# Antibody Fv substitutions against a clostridial ThiS family protein

The surface covered by this antibody Fv was built around a short helix of the target, the loop following it, and the end of a second helix nearby. It offered a mix of aromatic side chains, accessible backbone and a polar edge. The target was a ThiS family protein from Clostridia, and the sequence shown may be one domain of it. All structures and outcomes here were predicted by a model, and none was measured in an experiment.

Target sequence: MRVTVTFLGPAASFAGRTAAVLEVAAPATVKEILEVAANECGFRVDPAAWAVLLDGRGVPPEDWDACTVDQDCQLTVLPMLAGG

Starting Fv: VH: QVQLTESGPGLVAPSQSLSITCTVSGFSLSDWFVHWVRQPPGKGLEWLVVILDNGGTGYNSALKSRLSISKDNSKSQVFLKMNSLQTDDTAMYYCARLGAEDYWGQGTTLTVSS VL: DIELTQSPATLSVTPGDSVSLSCRASQSIDKYLHWYQQKSHESPRLLIKYASTLVSGIPSRFSGSGSGTDFTLSINSVETEDFGMYFCQQLYDIPTTFGGGTKLEIK

The two are predicted to dock like this:
């Protein structure tokens, strides 16, 4: 399956790119997709720093292992919003 | 292997323009940012400019009027131009792929002197 | 542009000493800060990313802390190979600026 990863704001600076297009074997969890993205971009997704959206919908870090994707999708990585 | 290599003129007279080429290998310029950073002798690092994977650019605001950056993705080359050189532009010039993993060129020295 | 102020400018120590280097940002940059080491005649080497994450292959005597505007690089029991220049860099916003550096030298 084809996964488009978009990096917003500081995430782009830390990834060194604005986007990546990944080929990932279906089905895969969000965690597995993030590991493929990390291997290609060389960054570690720290759940305290980064928020992840799957097709525009937030996926909390506790759900990354259980949230499975079986078709082409878009993953967005962006800074965690401060509560203030 | 990710590698970056700078190539420049070495010695340039004041008021002239600098052109430096960064040649990259081991990655595509359509996929990654490339930055330019300089270091005057005995001094700190000064970030100059970035060219993005998509071709967008960002400049050091103090130098923006004298800098331009471009690239040729098919030749794996990034081009830095700086106009109106003065002696205080004398520095080591680096191109770098910065991010979660950093890759720096070895640098090329520019001397601005008459 | 976001300014980074490093202090002290020079730090003279004996091998075995433990030291802390400061980097202060002109505005909050959350944790979007890297630390570099640069030895004479070499390109910079990344030590710490995202304020506190140790880069693979960097000795565990290096550590980073801080968020917002105040950041610290700590070296526990300085070794002779640690002498050189140390720079912080913010990646919160473009232009991605560097601090002026701290020179770590032998006393």
């Amino acid at each position: 399956m084809r996964v488009t990863v978009t990096f917003l704001g500081p995430a782009a600076s830390f990834a060194g790119r604005t986007a990546a297009v990944l080929e990932v074997a279906a089905p895969a969890t969000v965690k597995e997709i993030l590991e493929v993205a990390a291997n290609e971009c060389g960054f570690r997704v720290d759940p305290a720093a980064w928020a992840v959206l799957l097709d525009g919908r937030g996926v909390p870090p506790e759900d990354w292992d259980a949230c499975t994707v079986d078709q082409d999708c878009q993953l967005t990585v962006l800074p965690m919003l401060a509560g203030g | 292997q990710v590698q970056l290599t700078e190539s420049g003129p070495g010695l340039v007279a004041p008021s002239q323009s600098l052109s430096i080429t960064c040649t990259v290998s081991g990655f595509s310029l359509s996929d990654w940012f490339v930055h330019w950073v300089r270091q005057p002798p005995g001094k700190g690092l000064e970030w100059l400019v970035v060219i993005l994977d998509n071709g967008g650019t960002g400049y050091n605001s103090a130098l923006k009027s004298r800098l331009s950056i471009s690239k040729d993705n098919s030749k794996s080359q990034v081009f830095l131009k700086m106009n109106s050189l003065q002696t205080d532009d004398t520095a080591m010039y680096y191109c770098a792929r910065l991010g979660a993993e950093d890759y720096w060129g070895q640098g090329t020295t520019l001397t601005v002197s008459s | 542009d976001i300014e980074l102020t490093q202090s002290p400018a020079t730090l003279s120590v004996t091998p075995g000493d433990s030291v802390s280097l400061s980097c202060r940002a002109s505005q909050s940059i959350d944790k979007y800060l890297h630390w570099y080491q640069q030895k004479s005649h070499e390109s910079p080497r990344l030590l710490i990313k995202y304020a506190s994450t140790l880069v693979s292959g960097i000795p565990s005597r290096f550590s980073g802390s801080g968020s917002g505007t105040d950041f610290t690089l700590s070296i526990n029991s300085v070794e002779t190979e640690d002498f050189g220049m140390y720079f912080c860099q913010q990646l919160y916003d473009i232009p991605t600026t560097f601090g002026g550096g701290t020179k770590l030298e032998i006393k």

Numbering is sequential along each chain, with no antibody numbering scheme. Binder residues are marked heavy or light.

In the starting model, the target's P10–A15 helix faced both chains, with light Y32, H34, Y50 and L91 gathered around target F14. Heavy D31, W32, F33 and D53 covered the target's G16–T18 loop, and CDR-H3 reached target G42, just past the second helix. Each mutant was compared with the parent sequence, meaning the best design at that point.

## Heavy N54L

The calculation disfavored heavy N54L. This CDR-H2 asparagine only grazed target T18, and leucine did no more. The contacts did not explain the loss, though a hydrophobic side chain with little to pack against may have been a poor trade for a polar one.

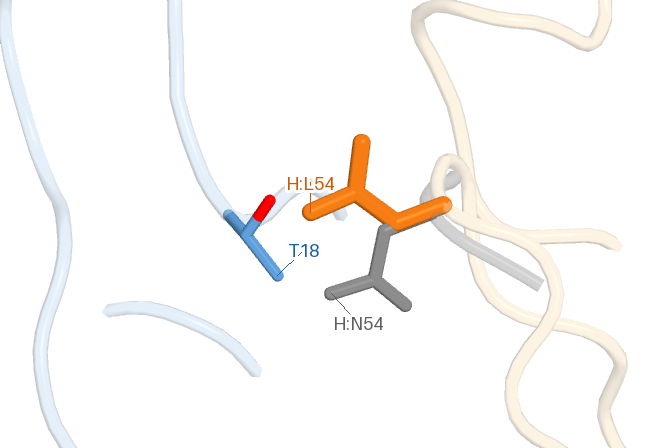
Heavy N54L is shown beside target T18, with the old side chain in gray, the new one in orange and target residues in blue. In every panel, a dashed line is a polar contact in that particular model; the description keeps to bonds found in a majority of the models.

## Heavy A100G

Heavy A100G was predicted to strengthen binding. The CDR-H3 alanine had made a backbone-to-backbone hydrogen bond with target F14 and packed against target G42 and F43. Glycine kept the hydrogen bond and gave up the packing.

Fewer contacts can therefore accompany a better prediction. Glycine allows a closer approach and a wider range of backbone angles, either of which may have suited that hydrogen bond. This mutant became the parent sequence.

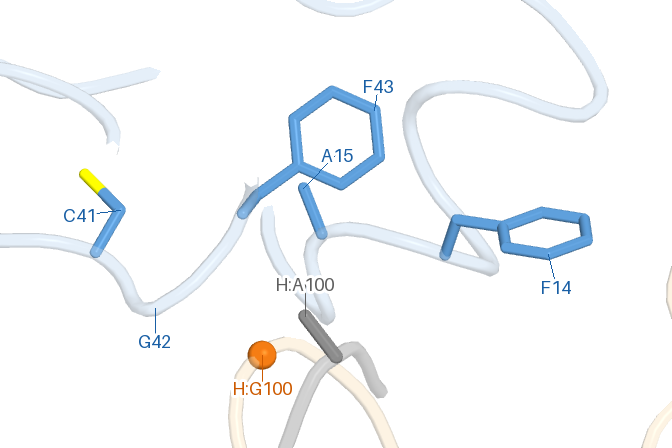
Heavy A100G is shown with target F14, A15, C41, G42 and F43.

## Heavy G100M

Heavy G100M was strongly disfavored by the calculation. Methionine packed against target G42, but the backbone hydrogen bond to target F14 disappeared. New packing between light Y92 and target P10 did not make up for it. With glycine ahead of alanine and methionine far behind glycine, the likely reading was that bulk here kept CDR-H3 from settling against the helix. The glycine stayed.

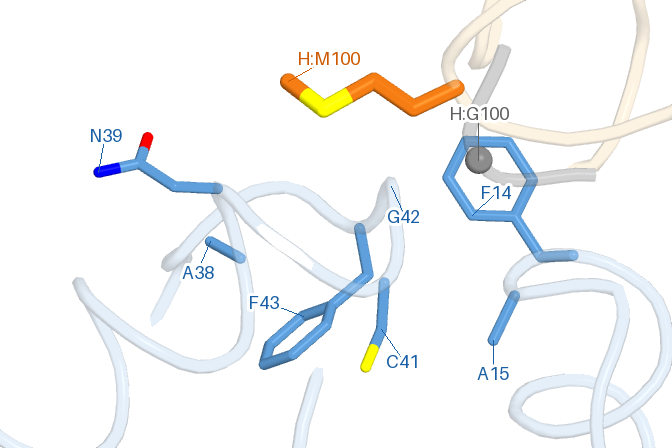
Heavy G100M is shown with target F14, A15, A38, N39, C41, G42 and F43.

## Heavy G99Y + light I94G

Together, heavy G99Y + light I94G were predicted to weaken binding severely. The mutant had no reliable modelled pose, so its contacts could not be read. In the parent sequence, heavy G99 of CDR-H3 had lain lightly along target S13 through G16, while light I94 of CDR-L3 had no consistent target contact. A tyrosine ring so near the helix could well have caused crowding, but the pair did not separate that from any effect of the new glycine on CDR-L3.

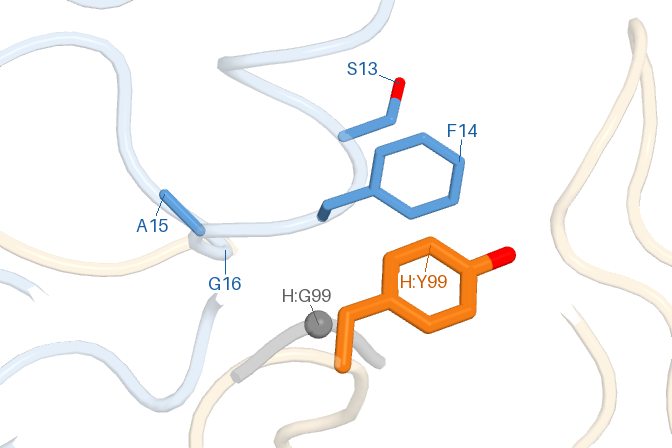
Heavy G99Y is shown with target S13, F14, A15 and G16.

## Heavy L98N

The calculation went heavily against heavy L98N. This CDR-H3 leucine had only brushed target S13 and G16, and asparagine kept just the slight contact with G16. The more telling change lay farther along the loop, where heavy G100 switched its backbone hydrogen bond from target F14 to target C41. Light T53 also picked up a hydrogen bond to target R44.

The leucine may have helped hold CDR-H3 in position, a job that a residue can do while hardly meeting the target.

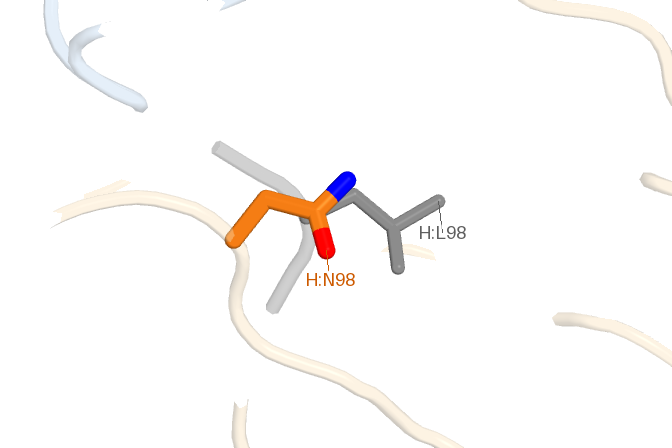
Heavy L98N is shown with no target residue near enough to be drawn.

## Heavy G99S

A large loss of binding was predicted for heavy G99S. Serine kept glycine's light contact with target S13 through G16 and also grazed target C41. Elsewhere, light Y50 gained packing on target D46 and light T53 a hydrogen bond to target R44.

Those additions did not account for the loss. Since even a small side chain was costly on its own, the position probably needed the clearance or backbone freedom of glycine, which would also fit the earlier tyrosine mutant.

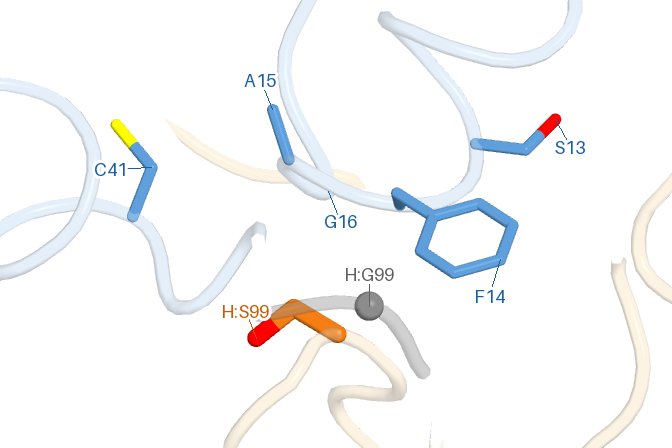
Heavy G99S is shown with target S13, F14, A15, G16 and C41.

## Light L91T

Light L91T was predicted to weaken binding sharply. Leucine in CDR-L3 had packed against target S13 and F14, whereas threonine made only glancing contact with target P10 and S13. Light Y32 lost its packing on F14 as well. Threonine is shorter, more polar and branched close to the backbone, and it probably left the space beside the target's aromatic ring poorly filled.

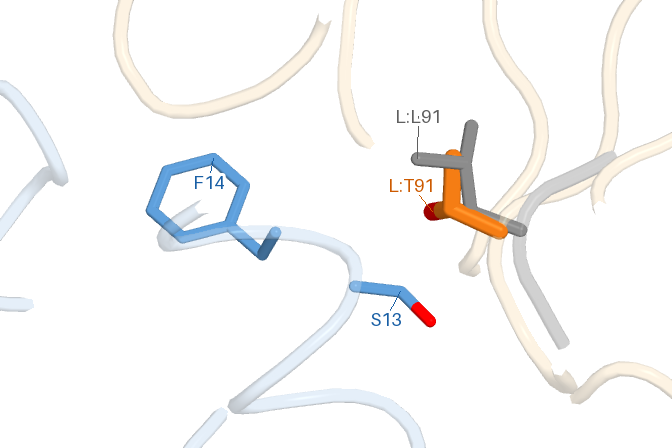
Light L91T is shown with target S13 and F14.

## Heavy G99R + light Y92E

Heavy G99R + light Y92E was strongly disfavored, and the calculation found no dependable pose for it. Before the change, heavy G99 had skimmed the target helix and light Y92 of CDR-L3 had just reached target P10. Arginine would have been hard to fit where serine was already costly. Glutamate beside a nonpolar proline might also have contributed, and this mutant could not apportion the loss.

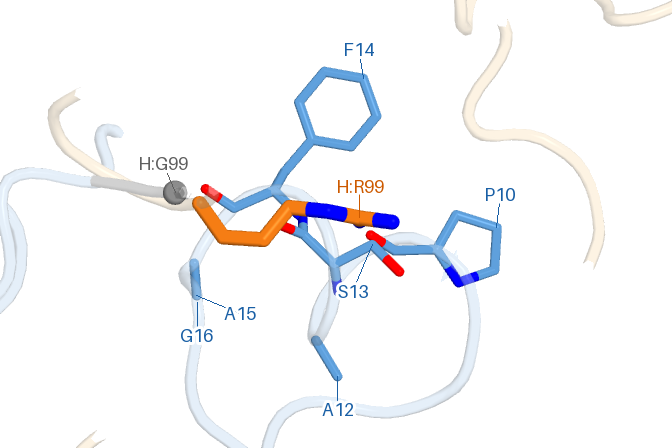
Heavy G99R is shown with target P10, A12, S13, F14, A15 and G16, with the mutant overlaid on the parent's pose.

## Light L91R

Light L91R was disfavored by the calculation, though less severely than threonine. Arginine brushed target P10, S13 and F14 without reproducing leucine's packing. Its long aliphatic stem may have filled some of the space, but its charged tip had no evident partner on this uncharged stretch of helix.

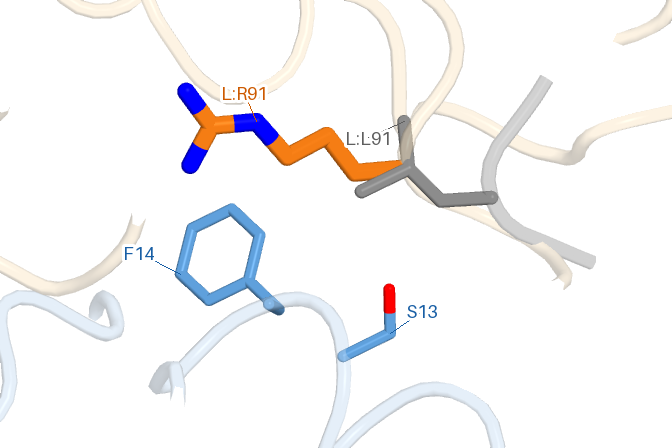
Light L91R is shown with target S13 and F14.

## Heavy D53Y

Predicted binding weakened greatly with heavy D53Y, and no trustworthy pose remained. The CDR-H2 aspartate had packed against target R17 and T18 and hydrogen-bonded to both the backbone and the side chain of T18. A short carboxylate is well suited to accepting such bonds at close range. Tyrosine probably could neither reproduce that geometry nor fit the same space.

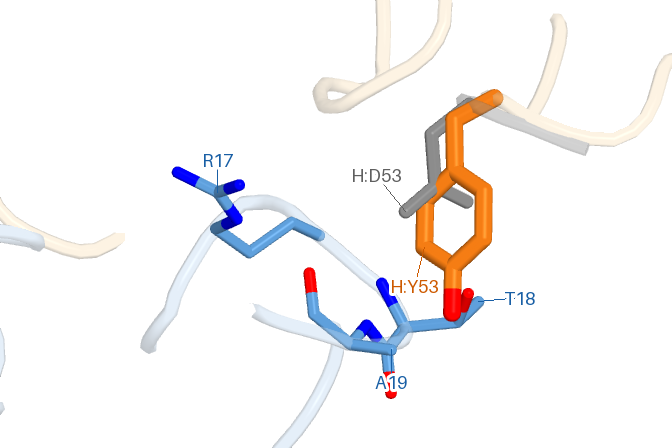
Heavy D53Y is shown with target R17, T18 and A19, with the mutant overlaid on the parent's pose.

## Heavy D31N

Heavy D31N left predicted binding essentially unchanged. The CDR-H1 aspartate had formed a salt bridge with target R17 and a backbone hydrogen bond to the same residue. Asparagine, similar in shape but neutral, retained only the hydrogen bond. The salt bridge apparently added little, as is common for charge pairs that compete with water. The parent sequence kept its aspartate.

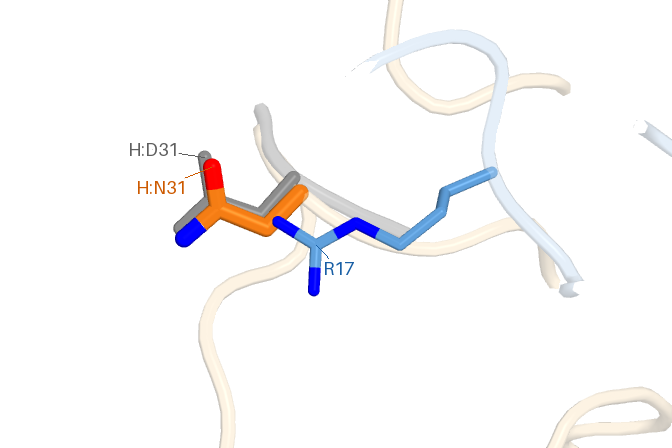
Heavy D31N is shown with target R17.

## Light L91F

The calculation neither favored nor disfavored light L91F. Phenylalanine preserved the packing on target S13 and F14 and extended it to target P10. Around F14, light K49 gained packing while light Y32 lost it, so the rearrangement may have been an even trade.

Taken with threonine and arginine, this suggested that the position needed a sizeable hydrophobic side chain, whether aliphatic or aromatic. Leucine was retained.

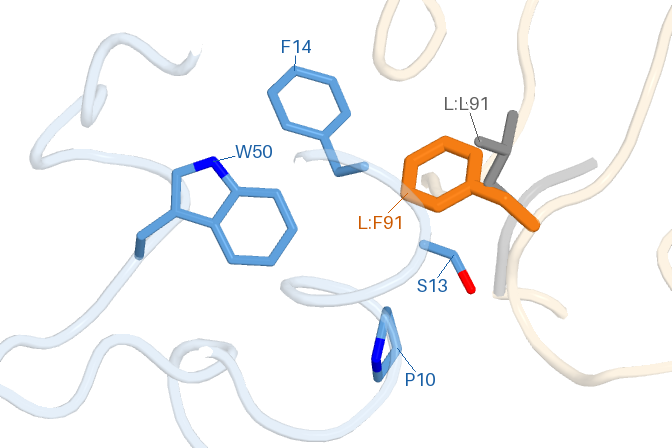
Light L91F is shown with target P10, S13, F14 and W50.

## Heavy E101I

Heavy E101I was favored by the calculation. Both the glutamate and the isoleucine at this CDR-H3 position made only marginal contact with target G42, so the contacts offered no explanation. Removing a negative charge near the end of the second helix, which carried target E40, may have helped, as might a change in the loop's preferred shape. The substitution joined heavy A100G in the parent sequence.

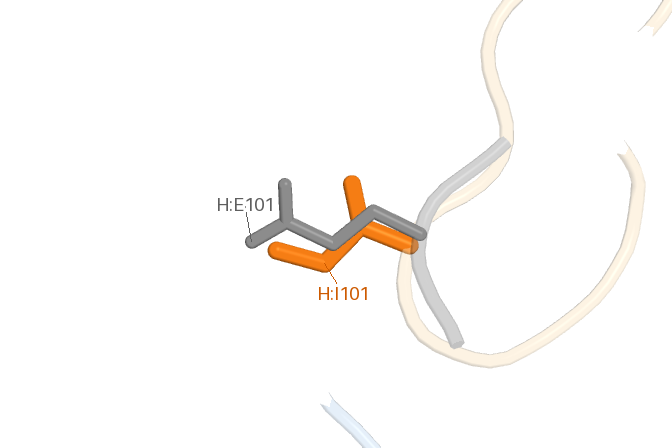
Heavy E101I is shown with no target residue within drawing distance.

## Heavy D102N + light H34W

The combination heavy D102N + light H34W was predicted to strengthen binding. Heavy position 102 in CDR-H3 had no consistent target contact with either side chain. Light position 34 in CDR-L1 packed against target F14 before and after, with tryptophan offering a broader, more hydrophobic ring than histidine.

The surrounding interface shifted too. Heavy I101 gained packing on target C41 and heavy W32 on target E40, and the salt bridge from heavy D31 to target R17, missing from the immediate parent's model, returned. Light Y32 lost its packing on target W50, and light L91 its packing on F14.

The larger ring may have taken over some coverage of F14, and removing another CDR-H3 charge may have helped. Neither substitution was tested alone, so both were carried forward with the credit shared.

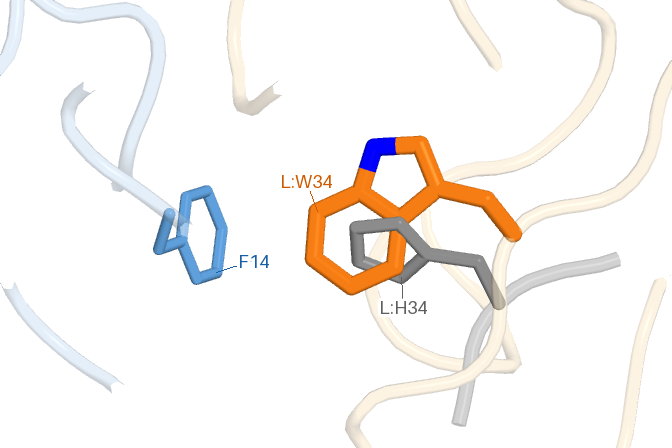
Light H34W is shown with target F14.

## Heavy D31K + heavy I101Y

The calculation disfavored heavy D31K + heavy I101Y. Lysine kept the backbone hydrogen bond to target R17 but lost the salt bridge. Tyrosine kept isoleucine's packing on target C41 and G42 and added a hydrogen bond to the backbone of target N39, while heavy W32 lost its packing on target E40.

Because neutral asparagine had been tolerated at heavy position 31, the missing salt bridge alone seemed an unlikely cause. Repulsion between lysine and R17 was plausible, as was disturbance from the larger tyrosine. The parent sequence stood.

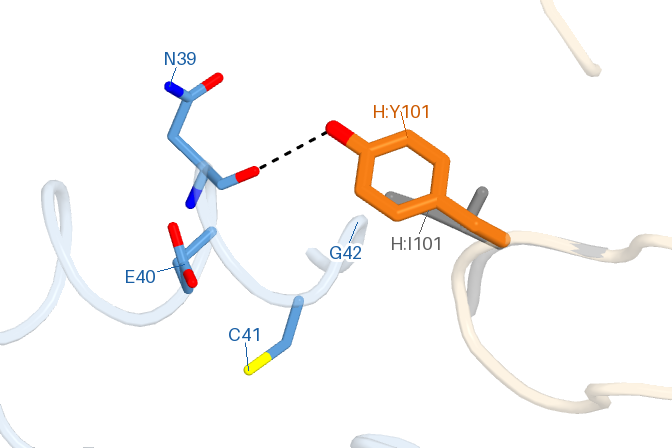
Heavy I101Y is shown with target N39, E40, C41 and G42.

## Heavy D53S + light Y50R

For heavy D53S + light Y50R, the prediction was much weaker binding, with no credible pose. Heavy D53 had hydrogen-bonded to target T18, and light Y50 of CDR-L2 had packed against target F14 and A49. Serine may have been too short to keep those bonds, while arginine removed an aromatic surface and put a positive charge near target R44. Either could have been responsible.

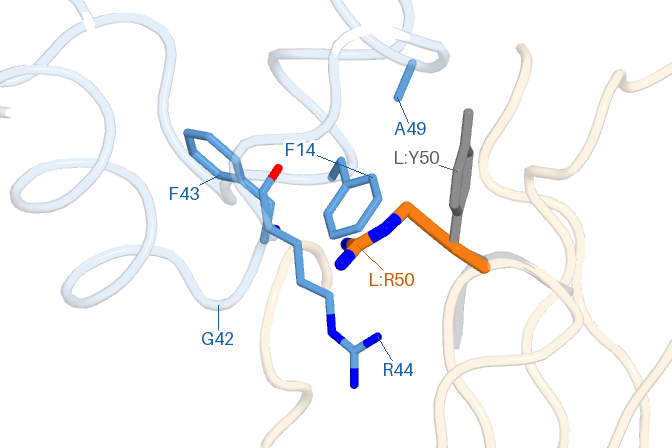
Light Y50R is shown with target F14, G42, F43, R44 and A49, with the mutant overlaid on the parent's pose.

## Light Y92K

Light Y92K made no appreciable difference to predicted binding. Tyrosine packed against target P10 in the parent sequence, and so did lysine, perhaps through its aliphatic stem. An aromatic ring did not appear necessary for this contact, and the tyrosine was left in place.

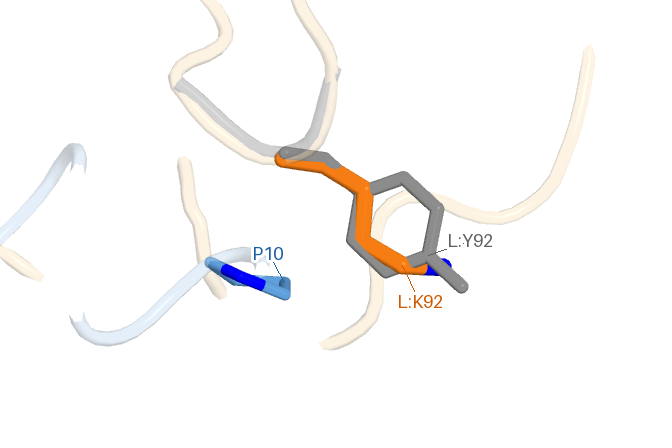
Light Y92K is shown with target P10.

## The best design

The best design carried heavy A100G + heavy E101I + heavy D102N + light H34W. The calculation favored it over the starting Fv by a wide margin and modelled its interface with confidence.

Final Fv: VH: QVQLTESGPGLVAPSQSLSITCTVSGFSLSDWFVHWVRQPPGKGLEWLVVILDNGGTGYNSALKSRLSISKDNSKSQVFLKMNSLQTDDTAMYYCARLGGINYWGQGTTLTVSS VL: DIELTQSPATLSVTPGDSVSLSCRASQSIDKYLWWYQQKSHESPRLLIKYASTLVSGIPSRFSGSGSGTDFTLSINSVETEDFGMYFCQQLYDIPTTFGGGTKLEIK

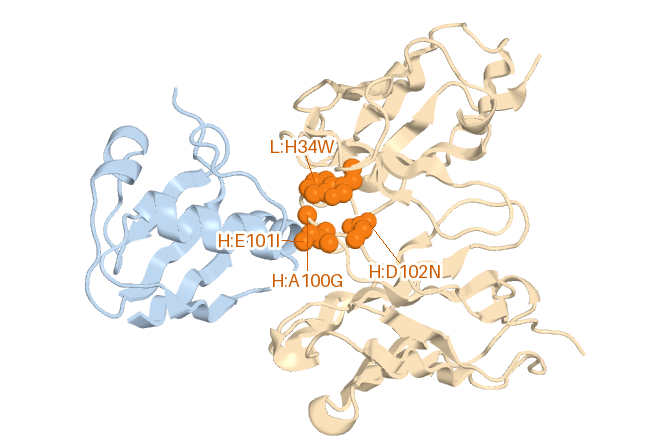
The final complex is shown with the target in pale blue, the binder in pale orange and the side chains that differ from the start as orange spheres.

## What the predictions favored on this target

The predictions favored a hydrophobic surround for target F14, supplied by light Y32, W34 and Y50. Next to them, light position 91 did best with leucine or phenylalanine and poorly with threonine or arginine. Light position 92, against target P10, accepted tyrosine or lysine. Framework residue light K49 hydrogen-bonded to the backbone of target G42, although its importance went untested.

In CDR-H3, the predictions favored glycine at heavy positions 99 and 100, with G100 bonded to the backbone of target F14 and heavy L98 retained. Isoleucine was preferred to glutamate at heavy position 101, beside target C41 and G42. Heavy N102 was supported only in combination with light W34.

Along the target's G16–T18 loop, heavy W32 and F33 provided aromatic packing throughout, F33 also made a backbone hydrogen bond with G16, and the short acidic heavy D53 held T18. Heavy position 31 could be aspartate or asparagine, and asparagine was preferred to leucine at heavy position 54. The main things to avoid, by these predictions, were added side chains at the two CDR-H3 glycines, polar replacements for heavy L98 or light L91, and bulk at heavy D53, even where a substitution brought new contacts.